# Fitting a nanobody to WDR83

The binder covers a surface of loops and adjoining strands on zebrafish WD repeat domain-containing protein 83 (WDR83), where acidic, basic and nonpolar side chains lie close together. It is a nanobody, and all three of its binding loops, CDR1, CDR2 and CDR3, reach this surface. All structures and binding effects described here are predicted by computation, not measured.

Target sequence: MAFPQPRPQAPQLPQHLWRTVDCQQGAVRAVRFNADGNYLLTCGSDKSLKLWSVSRGTLLKTYSGHGYEVLDADGSYDNSQLCSCSSDKTVILWDVASGQVTRKLRGHAGKVNCVQFNEEATVMLSGSIDGTVRCWDTRSRRMEPIQILDESQDGISSLKVSEHELLTGSVDGRVRRYDLRMGQLQVDYIGSPITCVCFSRDGQCTLSSSLDSTVRLLDKSTGEMLGEYSGHVNKGYKLDCCLTDKDTHVLSCSEDGHVYYWDLVEGSLTLKLPVGKAVVQSLSFHPTEPRLLTSMEGRVQVWGAEPEDAAENES

Starting nanobody: QVQLVETGGGLVQPGGSLRLSCTASGFTFRTYWMSWVRQAPGKGLEWLSGISSKGTSTYYADSVKGRFTISRDNAKNTLYLQMNSLQPDDTAVYFCARLPHEWELPYGSFDYWGQGTQVTVSS

The predicted pose of the binder on its target:
Amino acid sequence: MAFPQPRPQAPQLPQHLWRTVDCQQGAVRAVRFNADGNYLLTCGSDKSLKLWSVSRGTLLKTYSGHGYEVLDADGSYDNSQLCSCSSDKTVILWDVASGQVTRKLRGHAGKVNCVQFNEEATVMLSGSIDGTVRCWDTRSRRMEPIQILDESQDGISSLKVSEHELLTGSVDGRVRRYDLRMGQLQVDYIGSPITCVCFSRDGQCTLSSSLDSTVRLLDKSTGEMLGEYSGHVNKGYKLDCCLTDKDTHVLSCSEDGHVYYWDLVEGSLTLKLPVGKAVVQSLSFHPTEPRLLTSMEGRVQVWGAEPEDAAENES
Amino acid sequence: QVQLVETGGGLVQPGGSLRLSCTASGFTFRTYWMSWVRQAPGKGLEWLSGISSKGTSTYYADSVKGRFTISRDNAKNTLYLQMNSLQPDDTAVYFCARLPHEWELPYGSFDYWGQGTQVTVSS
Repeated sequence: MAFPQPRPQAPQLPQHLWRTVDCQQGAVRAVRFNADGNYLLTCGSDKSLKLWSVSRGTLLKTYSGHGYEVLDADGSYDNSQLCSCSSDKTVILWDVASGQVTRKLRGHAGKVNCVQFNEEATVMLSGSIDGTVRCWDTRSRRMEPIQILDESQDGISSLKVSEHELLTGSVDGRVRRYDLRMGQLQVDYIGSPITCVCFSRDGQCTLSSSLDSTVRLLDKSTGEMLGEYSGHVNKGYKLDCCLTDKDTHVLSCSEDGHVYYWDLVEGSLTLKLPVGKAVVQSLSFHPTEPRLLTSMEGRVQVWGAEPEDAAENES
Repeated sequence: QVQLVETGGGLVQPGGSLRLSCTASGFTFRTYWMSWVRQAPGKGLEWLSGISSKGTSTYYADSVKGRFTISRDNAKNTLYLQMNSLQPDDTAVYFCARLPHEWELPYGSFDYWGQGTQVTVSS
């Protein structure tokens, strides 16, 4: 039996700065890849939403219409529509090409912290500090939500949609998973205000970040805690967390100016990425490639797994 | 117009207790995180405590943890601070404050404050 040769190790992790974009939007409250990862959205405290080319780093369009800070945004799968939410208590549906407001939806009693399309872009879901999730029909002229979910005992901080499931995080310390097809609700008690939730790429797990400076991985079907990741600082900000494109690592923003990477299985810290000297407020991981977006104050940075020159040589 | 009115201050002996109230008007109180802050003579502002919009989460500075309790009654648009085991160092003007950005608790900027209520702890 021959001894195996040592192999190059390790999933590639985005740790090399490719690009810095000065957004000129005040503080960037959220940064998001679009569905195919070729574009990014920036949510400005100056009330603007902006769309950028990831590869060129160039501004493509500015969307103006919110009366206060833009807190979150999402792009439809076909790149024809955007949705956004704001401290002005509204959700806006935009036509990407024209930049026009298609709908401006009112009804939330407080700032709207999160918004996402469902996969078909037939519905927008929004979560508010008023403790409700509201579902809006994108095809209808009606200004009323088609459904209101009011199970949360405090504000909604984060939501994600996958297939027929809605995942929500609340200040009440609970992660809620709705099966919208079957009308079922599963509740997982974390015990500290939730700042971000997401599904694993394989759909078997949920990830949550909370104000006890801890990120937790749970088995979706049983609610069993599979992993716990700490060492970062999350005490007072709505910070993002995510999984890498291949579910190998857990990431979190931090108030200390870093993005933390933990090995999903081992739970050990793999990388403490220095972004800057201020709070890293938002991050977004590319859908299929090892590429990361970060926001810190008014700047967005794009990170890749190899120096940009090496990546160009491989294309 | 946003108004915050603090009451319940006064003179108390060391070891004593006081309960401060803050009545809010001119905004949807139940959708805002609120805080108590204080300013001792000749000192800057000190954040003491914060509470989530529906009261499920509360936060305290180390200097008051275990002695002070924040609470709210959203039906009465009122914020409370129960202060126990008061010491001369607690002498200050106490303010009720509204947070514009609920996610910045330890270092938050406040967009509206009350006039304050004086608390004096002396023998």

Residues are numbered sequentially along each chain, without an antibody numbering scheme. Each design is compared with the parent sequence, meaning the best one so far.

## The CDR2 serines and the start of CDR3

Problem: What does S53T do in the binder's CDR2?

Solution: Predicted binding is weaker, so serine stays. S53 hydrogen-bonds to target D154. Threonine keeps the hydroxyl but adds a methyl group that may crowd the site. The variant cannot be placed reliably on the target, so this remains an inference.

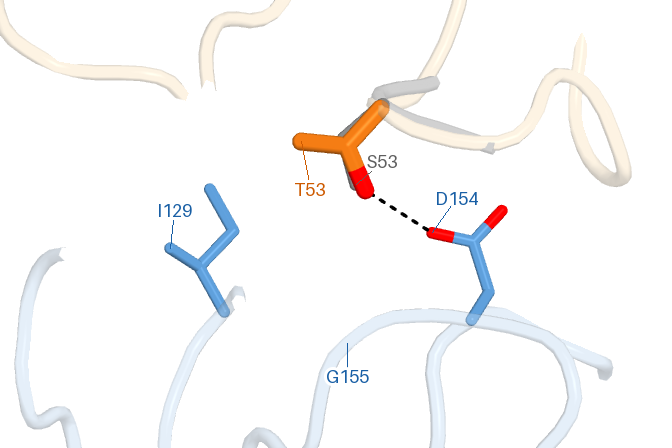
S53T beside target I129, D154 and G155, with the old side chain gray, the new one orange and target residues blue. These views use one predicted model apiece and draw its polar contacts as dashes; a bond that most other predictions lack is treated as absent in the text.

Problem: How does H101D in CDR3 fare?

Solution: The modelled interface improves, and this design becomes the parent sequence. Histidine only grazes target R29, E69 and K111, whereas aspartate forms salt bridges with R29 and K111. Binder E104 also gains a salt bridge to R29, while binder P100 loses its backbone hydrogen bond to K111. Placing negative charge beside these basic residues probably accounts for the gain.

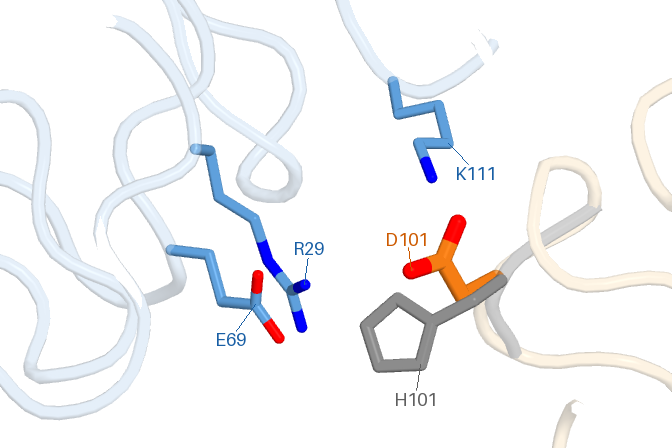
H101D with target R29, E69 and K111.

Problem: What follows from S52G in CDR2?

Solution: The predicted loss is large, and S52 is retained. Glycine lacks the hydroxyl that hydrogen-bonds to target D154, and it may also loosen the loop. With no dependable model of the new complex, neither explanation is certain.

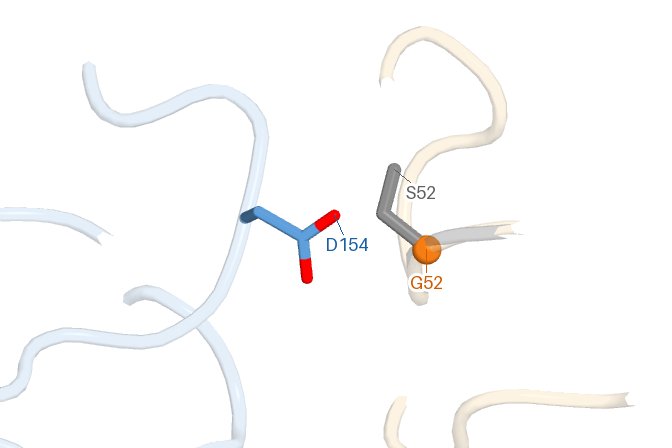
S52G near target D154, with the old binder laid onto the new pose.

## The CDR2 turn

Problem: How does the binder respond to K54S?

Solution: Predicted binding is about the same, and the parent sequence stands. Lysine hydrogen-bonds to the backbone of target D130 and rests against Q153 and D154. Serine gives up the D130 and Q153 contacts but keeps the hydrogen bond from its own backbone to D154, suggesting that the lysine side chain brings little net benefit.

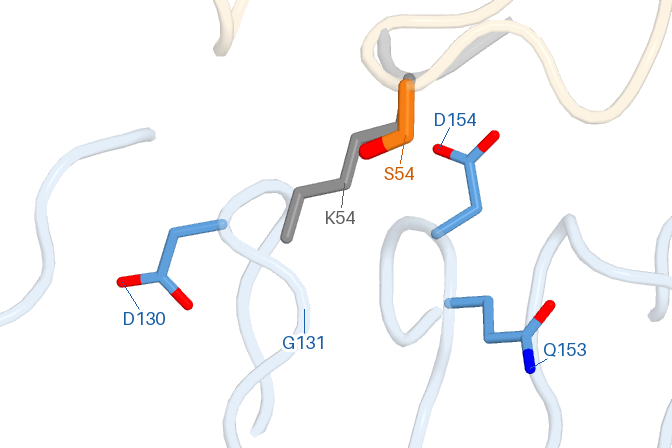
K54S with target D130, Q153 and D154.

Problem: What happens with an amide at this position, K54N?

Solution: The modelled interface holds level, so the substitution is left behind. Asparagine trades the bond to target D130 for one to the backbone of Q153, and its own backbone still bonds to D154. Hydrogen bonds gained and lost elsewhere may roughly cancel.

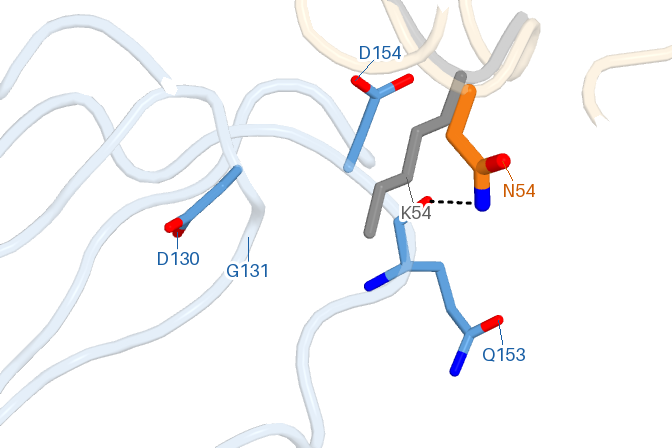
K54N beside target D130, Q153 and D154.

Problem: What about K54R, which keeps the positive charge?

Solution: There is no clear predicted gain or loss, and the parent sequence is unchanged. Arginine preserves lysine's contacts and adds a hydrogen bond to target S152, while binder E104 loses its salt bridge to target R29. An extra hydrogen bond need not improve the whole interface.

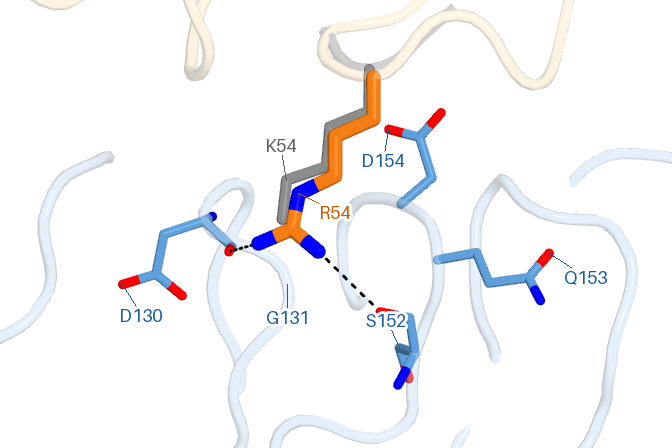
K54R with target D130, S152, Q153 and D154.

Problem: What does the neighboring substitution S53H do?

Solution: The modelled interface deteriorates sharply, and serine stays. In the parent sequence, S53 lies against target I129 and hydrogen-bonds to D154. The histidine variant has no trustworthy bound arrangement, but together with S53T it suggests a space too tight for larger side chains.

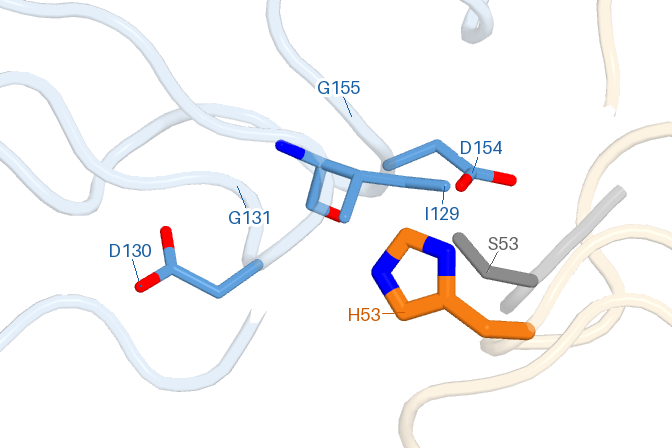
S53H among target I129, D130, D154 and G155.

Problem: What is the effect of removing the binder's lysine side chain with K54G?

Solution: Predicted binding is much stronger, making this the new parent sequence. Glycine keeps only the backbone hydrogen bond to target D154, and binder E104 and Y107 lose contacts with target R29 and Y237, respectively. The contacts do not explain the gain. Since lysine, serine, asparagine and arginine all fare alike, the turn may prefer a backbone shape that glycine adopts most easily.

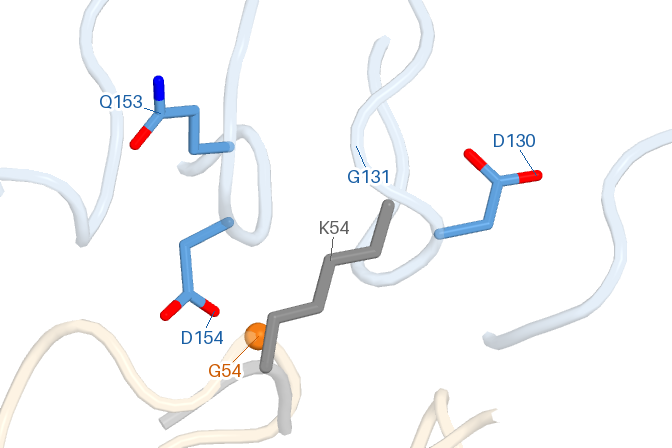
K54G with target D130, Q153 and D154.

## The end of CDR2

Problem: How does the binder fare with an acidic substitution, S57E?

Solution: Predicted binding hardly moves, and glutamate is not adopted. In the parent sequence, S57 only brushes target D154, V171 and P193. Glutamate settles against V171 and P193, but these nonpolar residues offer its charge no partner, which may offset the added contact.

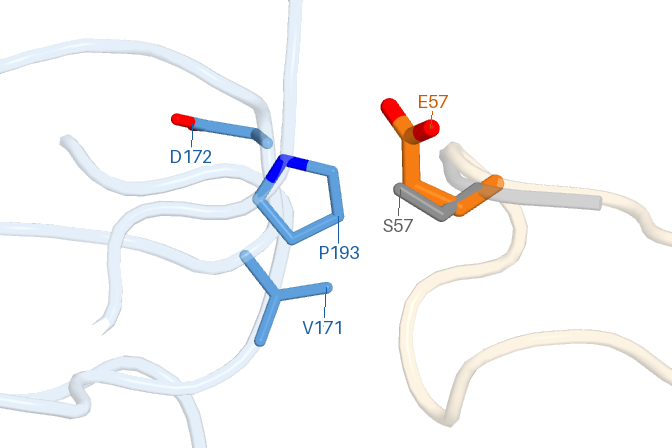
S57E with target V171, D172 and P193.

Problem: What does a flexible, nonpolar side chain do here, in S57M?

Solution: The modelled interface is about as good as before, so the parent sequence remains. Methionine reaches target D172, S192 and P193. The cost of ordering its flexible chain may cancel the benefit of that packing.

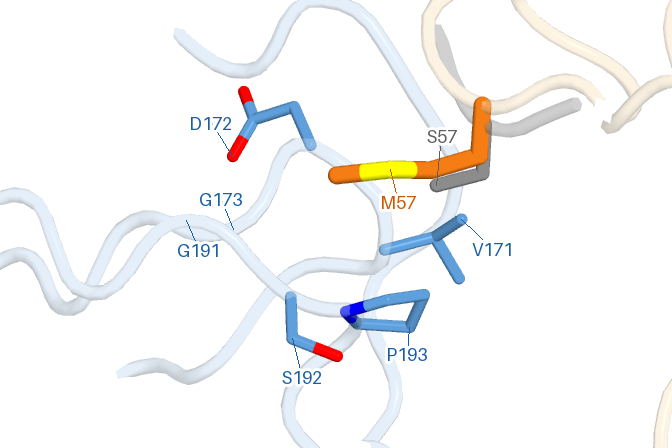
S57M near target D172, S192 and P193.

Problem: And what of an aromatic ring, S57Y?

Solution: This brings a predicted gain, and Y57 joins the parent sequence. Tyrosine lies against target P193 and L211, and binder L105 gains packing against target G236. Neither glutamate nor methionine engages L211, so a rigid ring spanning this nonpolar patch plausibly makes the difference.

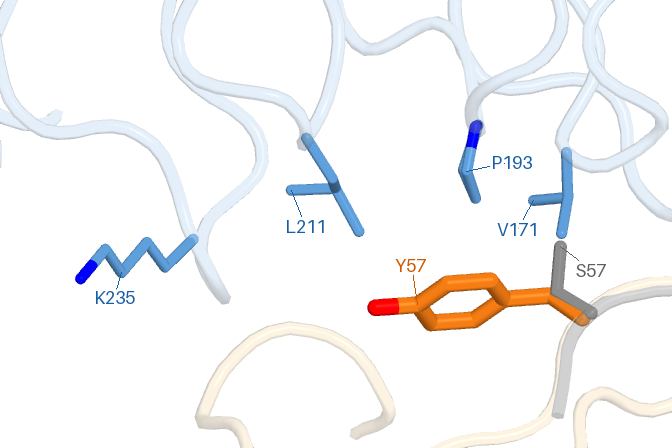
S57Y with target V171, P193, L211 and K235.

## The middle of CDR3

Problem: What happens when E102L replaces a binder charge with a hydrophobic group?

Solution: Predicted binding weakens, so E102 is kept. Glutamate forms a salt bridge with target K111, whereas leucine sits against target R29 and E69. Binder W103 also loses contact with target L211. Despite new contacts elsewhere, exchanging an ion pair for a nonpolar group among charges probably costs more than it returns.

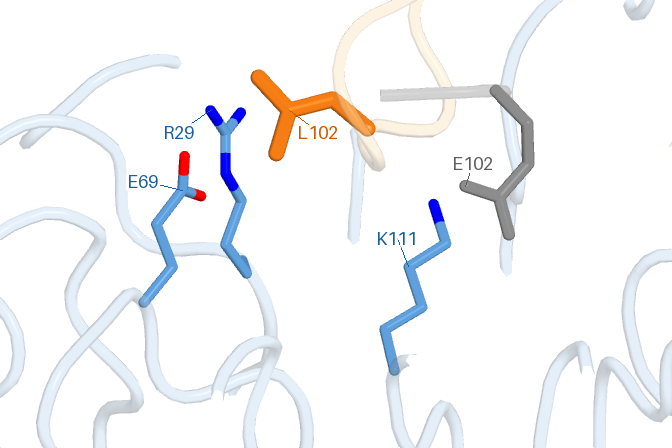
E102L with target R29, E69 and K111, the old binder laid onto the new pose.

Problem: How does a charge reversal, E104R, affect the design?

Solution: Predicted binding is essentially unchanged, and the substitution is not carried forward. Binder E104 makes a backbone-to-backbone hydrogen bond with target G236 and touches Y237. Arginine still touches Y237 and forms a salt bridge with target E69, but it also approaches the positive R29. Attraction and repulsion may balance.

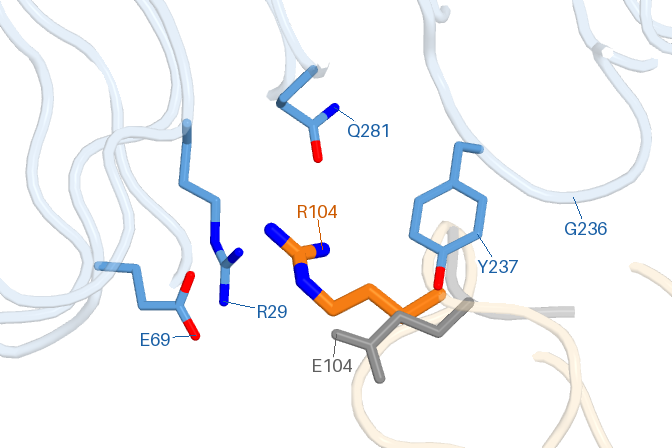
E104R among target R29, E69, G236 and Y237.

Problem: What comes of L105T, a smaller and more polar binder residue?

Solution: The modelled interface neither improves nor deteriorates appreciably, and leucine stays. L105 touches target G236 and shares a backbone hydrogen bond with it, while threonine has no lasting contact with the target. New hydrogen bonds from binder R30 and S53 to the target backbone may compensate.

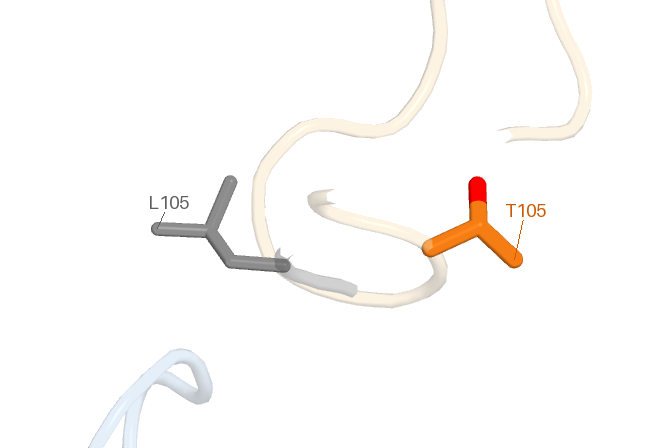
L105T with the old binder laid onto the new pose and no target residue close enough to draw.

## The whole interface

The best design of the series carries H101D, K54G and S57Y. Its predicted binding is much stronger than that of the starting nanobody, and its interface is modelled with confidence.

Final nanobody: QVQLVETGGGLVQPGGSLRLSCTASGFTFRTYWMSWVRQAPGKGLEWLSGISSGGTYTYYADSVKGRFTISRDNAKNTLYLQMNSLQPDDTAVYFCARLPDEWELPYGSFDYWGQGTQVTVSS

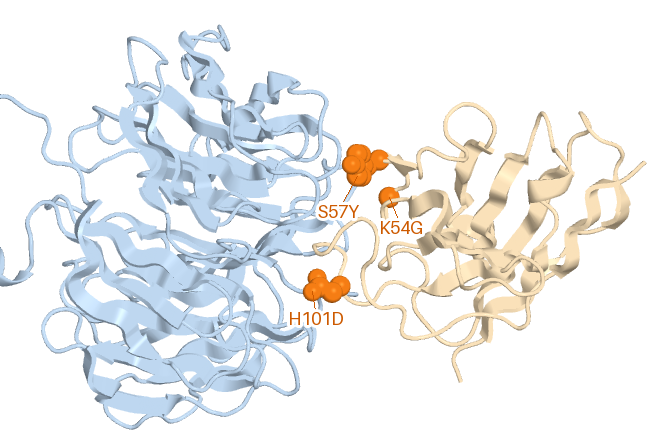
The final complex, with the target pale blue, the binder pale orange and side chains that differ from the start as orange spheres.

The predictions favor a compact CDR2 gathered around target D154, with hydrogen bonds from binder S52, S53 and T56 and from the backbones of G54 and G55. Among the residues tried, serine does best at 52 and 53, glycine at 54, and tyrosine at 57, where it covers target P193 and L211.

In CDR3, they favor acidic residues at 101 and 102, facing the basic patch of target R29 and K111. Binder positions 104 and 105 appear more tolerant. Binder W103 spreads across target V171, T195, L211, Y237 and their neighbors, while T31 and W33 add packing from CDR1. These three are never varied, so their importance is inferred from contacts alone.

The substitutions to avoid, according to the predictions, are those that remove the side chain at binder position 52, enlarge it at 53, or replace the acid at 102 with a hydrophobic residue.